Changing a nanobody against a Bacillales ABM domain-containing protein

Target sequence: MSSYVFMALYRPKEGKAEELKRVLEDHVPRLREEGLITSRDTLKLQAADGTLIEIAEWKSKEAMEKAHVTPSIQEIWDRISELAELTNLSSLEEADAMFPNFKPF

Starting nanobody sequence: EVQLLESGGGLVQPGGSLRLSCAASGRTSSIAAIGWFRQAPGKGREFVATILWDEGITYYGDSVKGRFTISRDNSKNTAYLQMNSLRAEDTAVYYCAAGLNYLKLPTKAENFDYWGQGTQVTVSS

The predicted pose of the binder on its target:
């Protein structure tokens, strides 16, 4: 089985950035509790436009599939969806930078 | 702003095969998943199959596992549903749908944002 690293980009809805950050404090711990991600350190980054970024490592494609049908994960994903819209890396100004910098959160 | 165009429906004998296509256009870089749902006369909409667009992970309804295969061709922005060993109970209007939110459960119709017009599949001797 091979692992792979994902990058999730969350654009907070108007006025929801702080609440989203609080929900995200629980996201990686819950993924670990369910055994879905490896022990590799994760990163939480904030882009200049306020987009929040999580970088973590799925244990496998099977773990990613299981996440979609795991109730405790779906609960957090529903909360995130209420607070944010998902976006892609190309939407960031940092995508064009030679040395992009992010603030931690 | 995603448009979906279904094709490939028709009349087929029991035990036969049919391949449906779902061509996506518009803001296709926003697509997280393409799914197929079906609705038979007098019944609710039933989940058939979904593919996560970038990852290629697939999900199947229990009634079609082992007989249907969903796939994608990213160069053509098209998803396919290969339907083998068709039965009379597979008769339905088949709809493709696009979901934009990776975090949503990919087997529920309410989690899909854009829908095709539907294509009729009829399995009859």
């Amino acid at each position: 089985m091979s692992s792979y690293v994902f990058m999730a980009l969350y654009r907070p809805k108007e006025g929801k950035a702080e609440e989203l950050k609080r929900v995200l404090e629980d996201h990686v711990p819950r993924l670990r509790e369910e055994g879905l991600i490896t022990s590799r350190d994760t990163l939480k980054l904030q882009a200049a436009d306020g987009t929040l970024i999580e970088i973590a490592e799925w244990k496998s494609k099977e773990a990613m599939e299981k996440a979609h049908v795991t109730p405790s994960i779906q609960e957090i994903w529903d909360r995130i969806s209420e607070l944010a819209e998902l976006t892609n890396l190309s939407s960031l100004e940092e995508a064009d930078a030679m040395f992009p910098n992010f603030k931690p959160f | 702003e995603v448009q979906l165009l279904e094709s490939g429906g028709g009349l087929v004998q029991p035990g036969g095969s049919l391949r449906l296509s779902c061509a996506a256009s518009g803001r296709t870089s926003s697509i997280a998943a393409i799914g197929w749902f079906r609705q038979a006369p007098g019944k609710g909409r039933e989940f058939v199959a979904t593919i996560l667009w970038d990852e290629g992970i697939t999900y199947y309804g229990d009634s079609v596992k082992g007989r249907f295969t969903i796939s994608r061709d990213n160069s053509k922005n098209t998803a396919y549903l290969q339907m083998n060993s068709l039965r009379a109970e597979d008769t339905a209007v088949y709809y493709c749908a696009a979901g934009l939110n990776y975090l949503k459960l990919p087997t529920k119709a309410e989690n899909f944002d854009y829908w095709g017009q539907g294509t009729q599949v009829t399995v009859s001797s």

The site lay mainly on the target's helices. The binder's CDR2 loop met target Lys61, Met64, Glu65 and His68, while CDR3 reached from Met64 and His68 to Trp77, Ile80, Ser81 and the strand residue Leu86. Numbering runs sequentially along each chain rather than by an antibody scheme. All structures and binding effects here were computed, and none was tested experimentally.

The first design made Tyr102→Asp in CDR3, where the tyrosine packed against target Met64 and His68 and hydrogen-bonded to His68 through the backbone. This was predicted to weaken binding. Aspartate kept the backbone bond but lost the packing, probably being too short and polar to cover that surface.

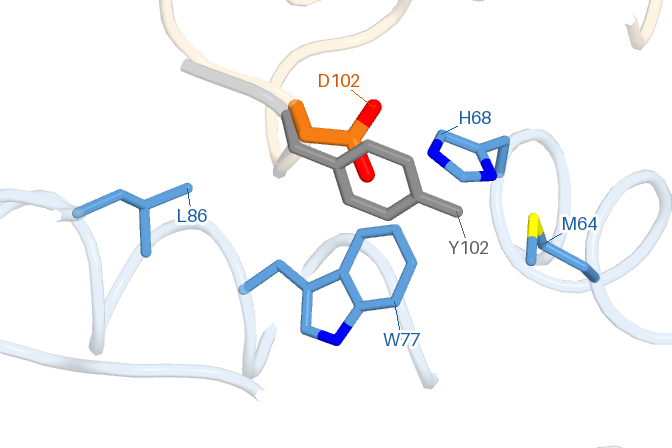
Tyr102→Asp near target Met64 and His68, with the old side chain gray, the new one orange and target residues blue. Each close-up shows one of several predicted models, with close polar atoms joined by dashes; the text counts only contacts that most of the models share.

Leu52→Asp changed a CDR2 residue that only grazed target His68. Predicted binding became much weaker, and no reliable pose emerged. So light a contact does not explain this, though a charge may have been costly to bury there.

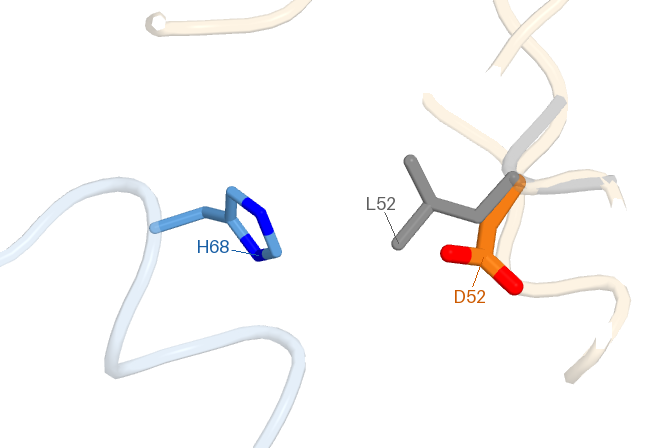
Leu52→Asp, laid onto the earlier design's pose, beside target His68.

The next design combined Lys104→Gln and Pro106→Gly in CDR3. The lysine brushed target His68 and Ser81, and the proline rested against His68. The pair was predicted to weaken binding greatly, leaving the complex without a dependable model. Glycine may have loosened the loop, but this design could not separate the two effects.

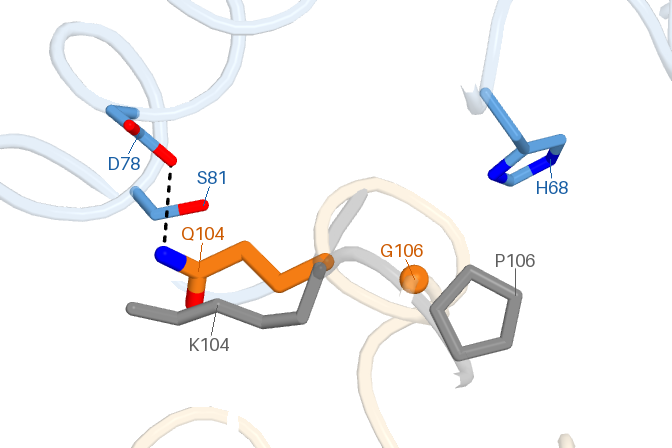
Lys104→Gln and Pro106→Gly with target His68, Asp78 and Ser81.

Tyr59→Ala removed a CDR2 side chain that lay against target Glu65 and His68 and hydrogen-bonded to His68. A large loss of binding was predicted. The binder could not be placed with confidence, presumably because a methyl group replaces neither the ring's surface nor its hydroxyl.

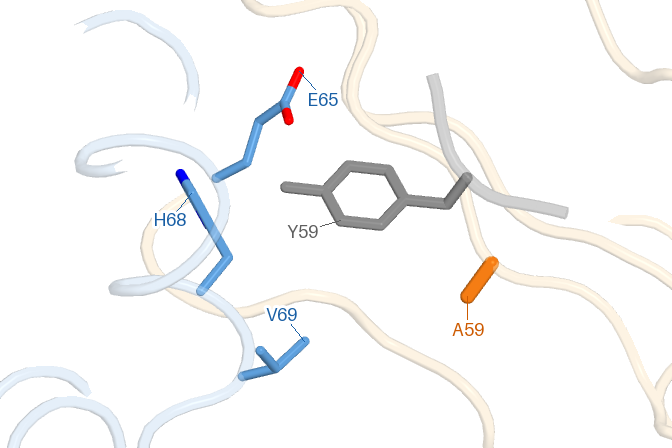
Tyr59→Ala with target Glu65, His68 and Val69.

In CDR1, Ser29→Asn altered a residue that scarcely reached Asn88 in a target loop. Predicted binding stayed about the same. The asparagine gained a backbone hydrogen bond to Asn88, while binder Tyr102 lost its packing on His68. A bond at the rim may be worth little, since water competes for it.

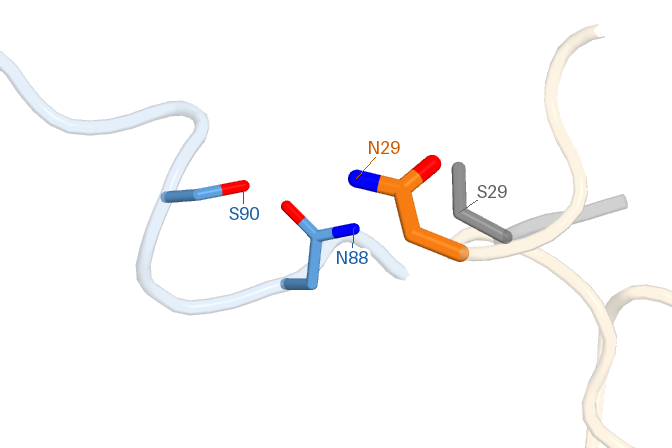
Ser29→Asn near target Asn88 and Ser90.

Lys104→Ser changed, on its own, the lysine that skimmed target His68 and Ser81. It was predicted to weaken binding sharply, and no trustworthy pose was found. The faint contacts do not account for this. As with the earlier glutamine, the positive charge was gone, so that charge or the lysine's support of the loop may have mattered.

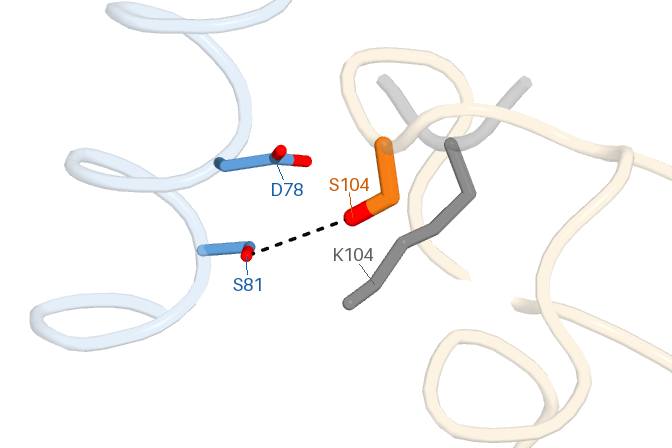
Lys104→Ser near target Asp78 and Ser81.

Leu105→Val shortened a CDR3 side chain in light contact with target His68, Val69 and Gln74. Modelled binding was essentially unchanged. Valine settled against Gln74, apparently an even exchange between similar nonpolar residues. The starting sequence remained the best design so far.

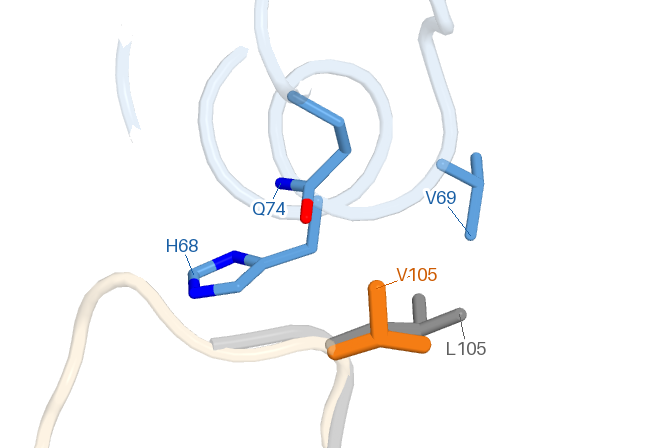
Leu105→Val with target His68, Val69 and Gln74.

Leu103→Tyr changed the CDR3 residue nestled among target Trp77, Ile80 and Leu86. This was predicted to strengthen binding, and it became the best design so far. Tyrosine retained those contacts and also packed against and hydrogen-bonded to Tyr10 on a target strand. Its ring likely suited the hydrophobic pocket while carrying a hydroxyl to a polar partner.

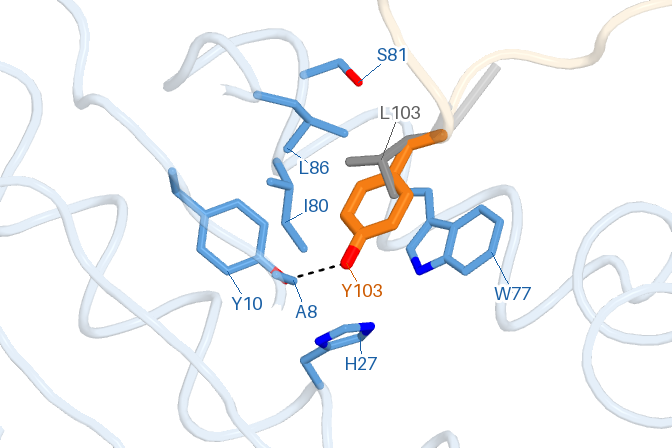
Leu103→Tyr among target Tyr10, Trp77, Ile80 and Leu86.

Tyr103→Phe then removed the hydroxyl from that tyrosine, which bonded to target Tyr10. The prediction was for weaker binding. Phenylalanine packed against the same residues without the hydrogen bond, and binder Tyr59 lost its packing on His68. The comparison suggested that the hydroxyl contributed something beyond the ring.

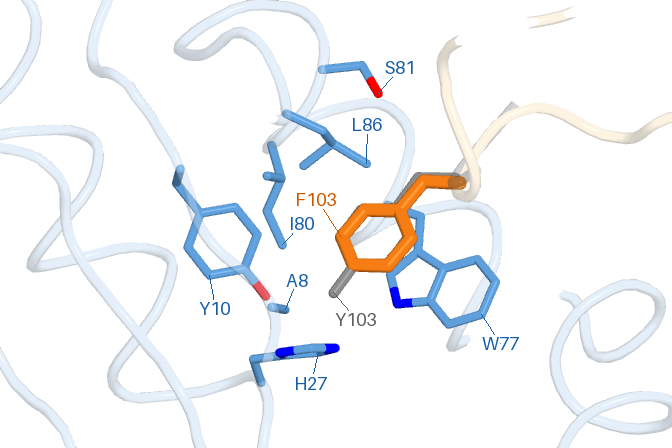
Tyr103→Phe with target Tyr10, Trp77, Ile80 and Leu86.

Another design paired Leu100→Thr, at a CDR3 position with no steady target contact, with Tyr103→Leu, at the residue reaching target Tyr10. Together they were predicted to weaken binding. Thr100 made no lasting contact either, and Leu103 kept Trp77, Ile80 and Leu86 but lost Tyr10. That loss was a plausible cause, although threonine may also have affected the loop.

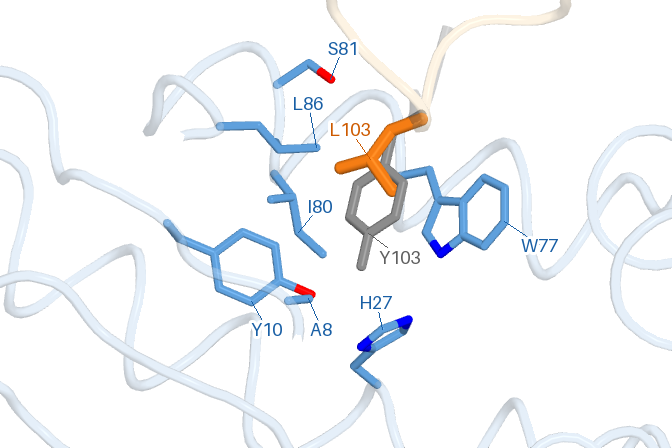
Tyr103→Leu near target Tyr10, Trp77, Ile80 and Leu86.

Glu55→Met changed a CDR2 residue that packed on target Met64 and made a backbone hydrogen bond to Lys61. Binding was predicted to strengthen, so Met55 joined Tyr103 in the best design so far. Methionine preserved both interactions and added packing against target Tyr4. A flexible nonpolar chain probably suited these methionine and aromatic neighbours better than a carboxylate did.

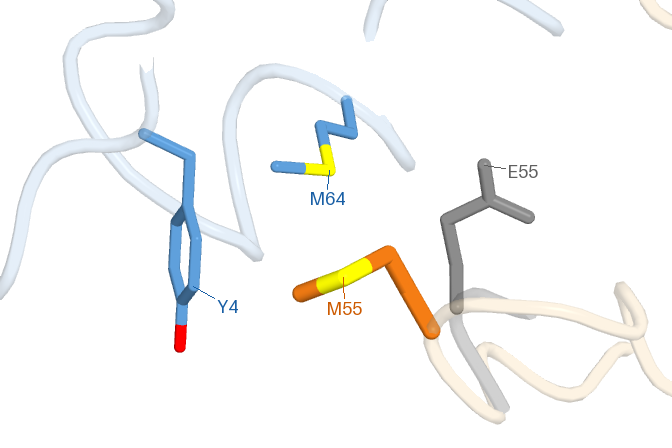
Glu55→Met beside target Tyr4 and Met64.

Tyr102→Phe and Tyr103→Trp came next, together. Tyr102 had lain against target His68, and Tyr103 had occupied the pocket by Tyr10. The pair was predicted to weaken binding severely. Phe102 kept the backbone bond to His68 but packed on Met64 instead. Trp103 reached Ala8 while losing Ile80 and the Tyr10 hydrogen bond, and binder Tyr59 lost a bond it had been making to the Glu65 backbone. The larger ring may have shifted the binder, though either change could have contributed.

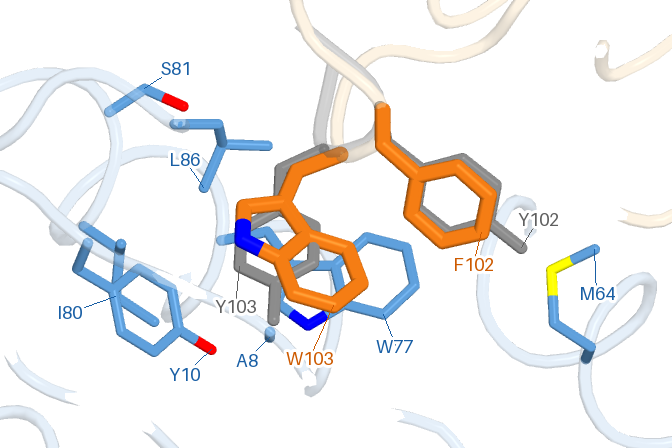
Tyr102→Phe and Tyr103→Trp with target Ala8, Tyr10, Met64, Trp77 and Ile80.

Tyr103→Leu, again at the partner of target Tyr10, was then combined with Lys108→Ala at a CDR3 position lacking steady target contact. Little difference in binding was predicted, and neither change was kept. Leucine again lost Tyr10, and Ala108 stayed clear of the target. Binder Tyr102 moved its packing from His68 to Met64 and Leu86, Lys104 gained a backbone bond to His68, and Tyr59 lost its bond to Glu65. The gains may have offset the losses, so tyrosine's advantage at 103 seemed to depend on context.

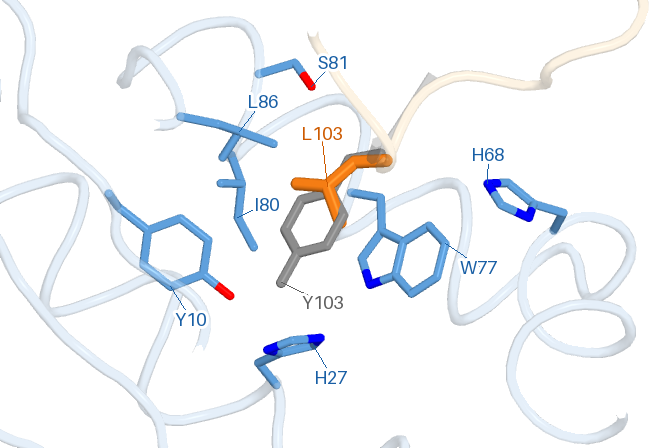
Tyr103→Leu with target Tyr10, His68, Trp77 and Leu86.

Tyr102→Arg replaced the residue that packed on target His68 and bonded to it through the backbone. Predicted binding held about level, and tyrosine stayed. Arginine kept the backbone bond and traded the packing for another hydrogen bond to His68. Binder Tyr103 also gained contact with His27, and Leu105 with His68. Unlike short, acidic aspartate, the long arginine could apparently compensate for the missing ring.

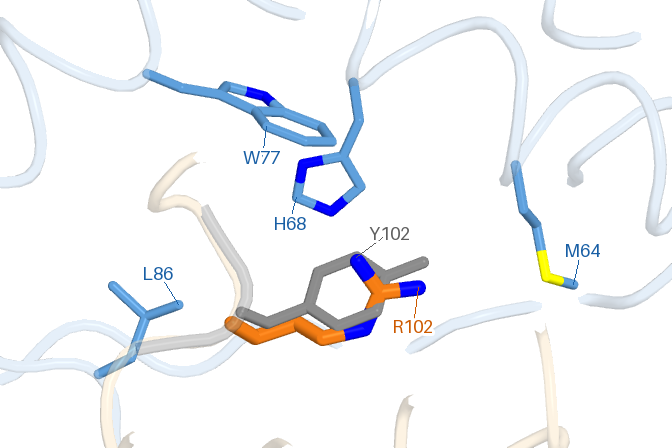
Tyr102→Arg near target Met64, His68, Trp77 and Leu86.

Tyr103→Trp was then made alone, replacing the ring held by target Tyr10, Trp77, Ile80 and Leu86. It was predicted to weaken binding greatly. Tryptophan still hydrogen-bonded to Tyr10 and added Phe6, Ala8, His27 and Trp58, but lost Ile80. Binder Leu105 gained packing on His68, whereas Tyr102 lost it, and Tyr59 again lost its bond to Glu65. Accommodating the bulky ring probably disturbed the rest of the interface, so touching more residues did not help.

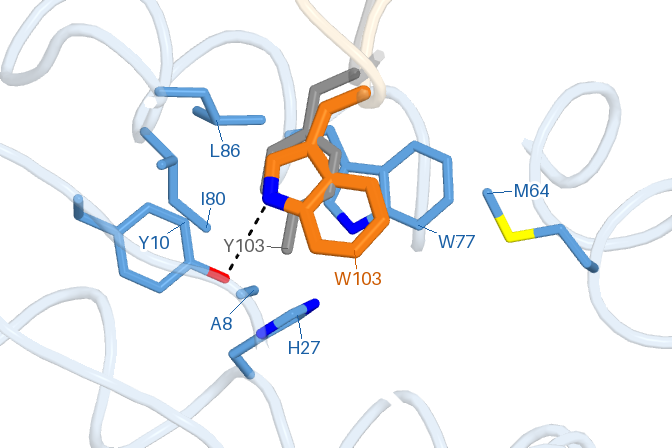
Tyr103→Trp among target Ala8, Tyr10, His27, Trp77 and Ile80.

Leu105→Arg and Pro106→Val changed neighbours in CDR3. The leucine only grazed target His68 and Gln74, while the proline packed on His68. The pair was predicted to strengthen binding, and both entered the best design so far. Arg105 lay along Gln74 and formed a salt bridge with Asp78, Val106 maintained the His68 contact, and binder Leu52 now packed on His68 too. The charge pairing was an attractive explanation, but neither change was tried alone.

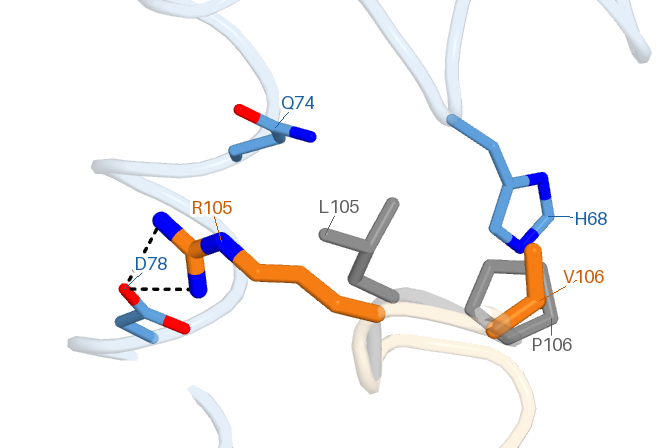
Leu105→Arg and Pro106→Val with target His68, Gln74 and Asp78.

Tyr59→Met replaced the ring that packed against target Glu65 and His68 and bonded to the Glu65 backbone. Much weaker binding was predicted, with no convincing pose. Since methionine fared as poorly as alanine, nonpolar bulk seemed insufficient, and the flat ring, its hydroxyl or both probably mattered.

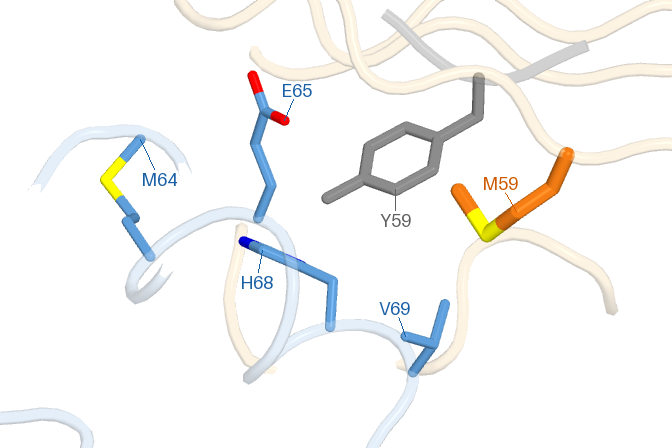
Tyr59→Met near target Met64, Glu65, His68 and Val69.

The best design overall carried Glu55→Met, Leu103→Tyr, Leu105→Arg and Pro106→Val. It had a confidently modelled interface and was predicted to bind far more strongly than the start.

Final nanobody sequence: EVQLLESGGGLVQPGGSLRLSCAASGRTSSIAAIGWFRQAPGKGREFVATILWDMGITYYGDSVKGRFTISRDNSKNTAYLQMNSLRAEDTAVYYCAAGLNYYKRVTKAENFDYWGQGTQVTVSS

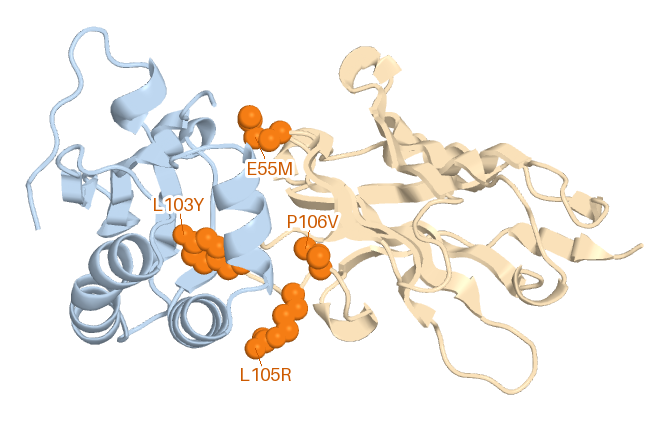
The final complex, with the target pale blue, the binder pale orange and side chains differing from the start as orange spheres.

For this target, the predictions favored surrounding its His68 with binder Leu52, Tyr59, Tyr102 and Val106. Position 59 did best as tyrosine, which also bonded to target Glu65, while 102 accepted tyrosine or arginine. In the pocket formed by target Tyr10, Trp77, Ile80 and Leu86, they favored tyrosine at 103, a moderately sized ring with a hydroxyl. They also favored nonpolar methionine at 55 against target Tyr4 and Met64, and arginine at 105 facing target Asp78, in company with Val106. Binder Ile57, on target Met64 and Glu65, and Asn101, bonded to target Ser81, completed the interface but were never varied.

The predictions argued against aspartate at 52 or 102, alanine or methionine at 59, phenylalanine and especially tryptophan at 103, and glycine at 106 paired with glutamine at 104. They favored keeping Lys104, which, like Leu52, seemed to matter more than its light initial contacts suggested.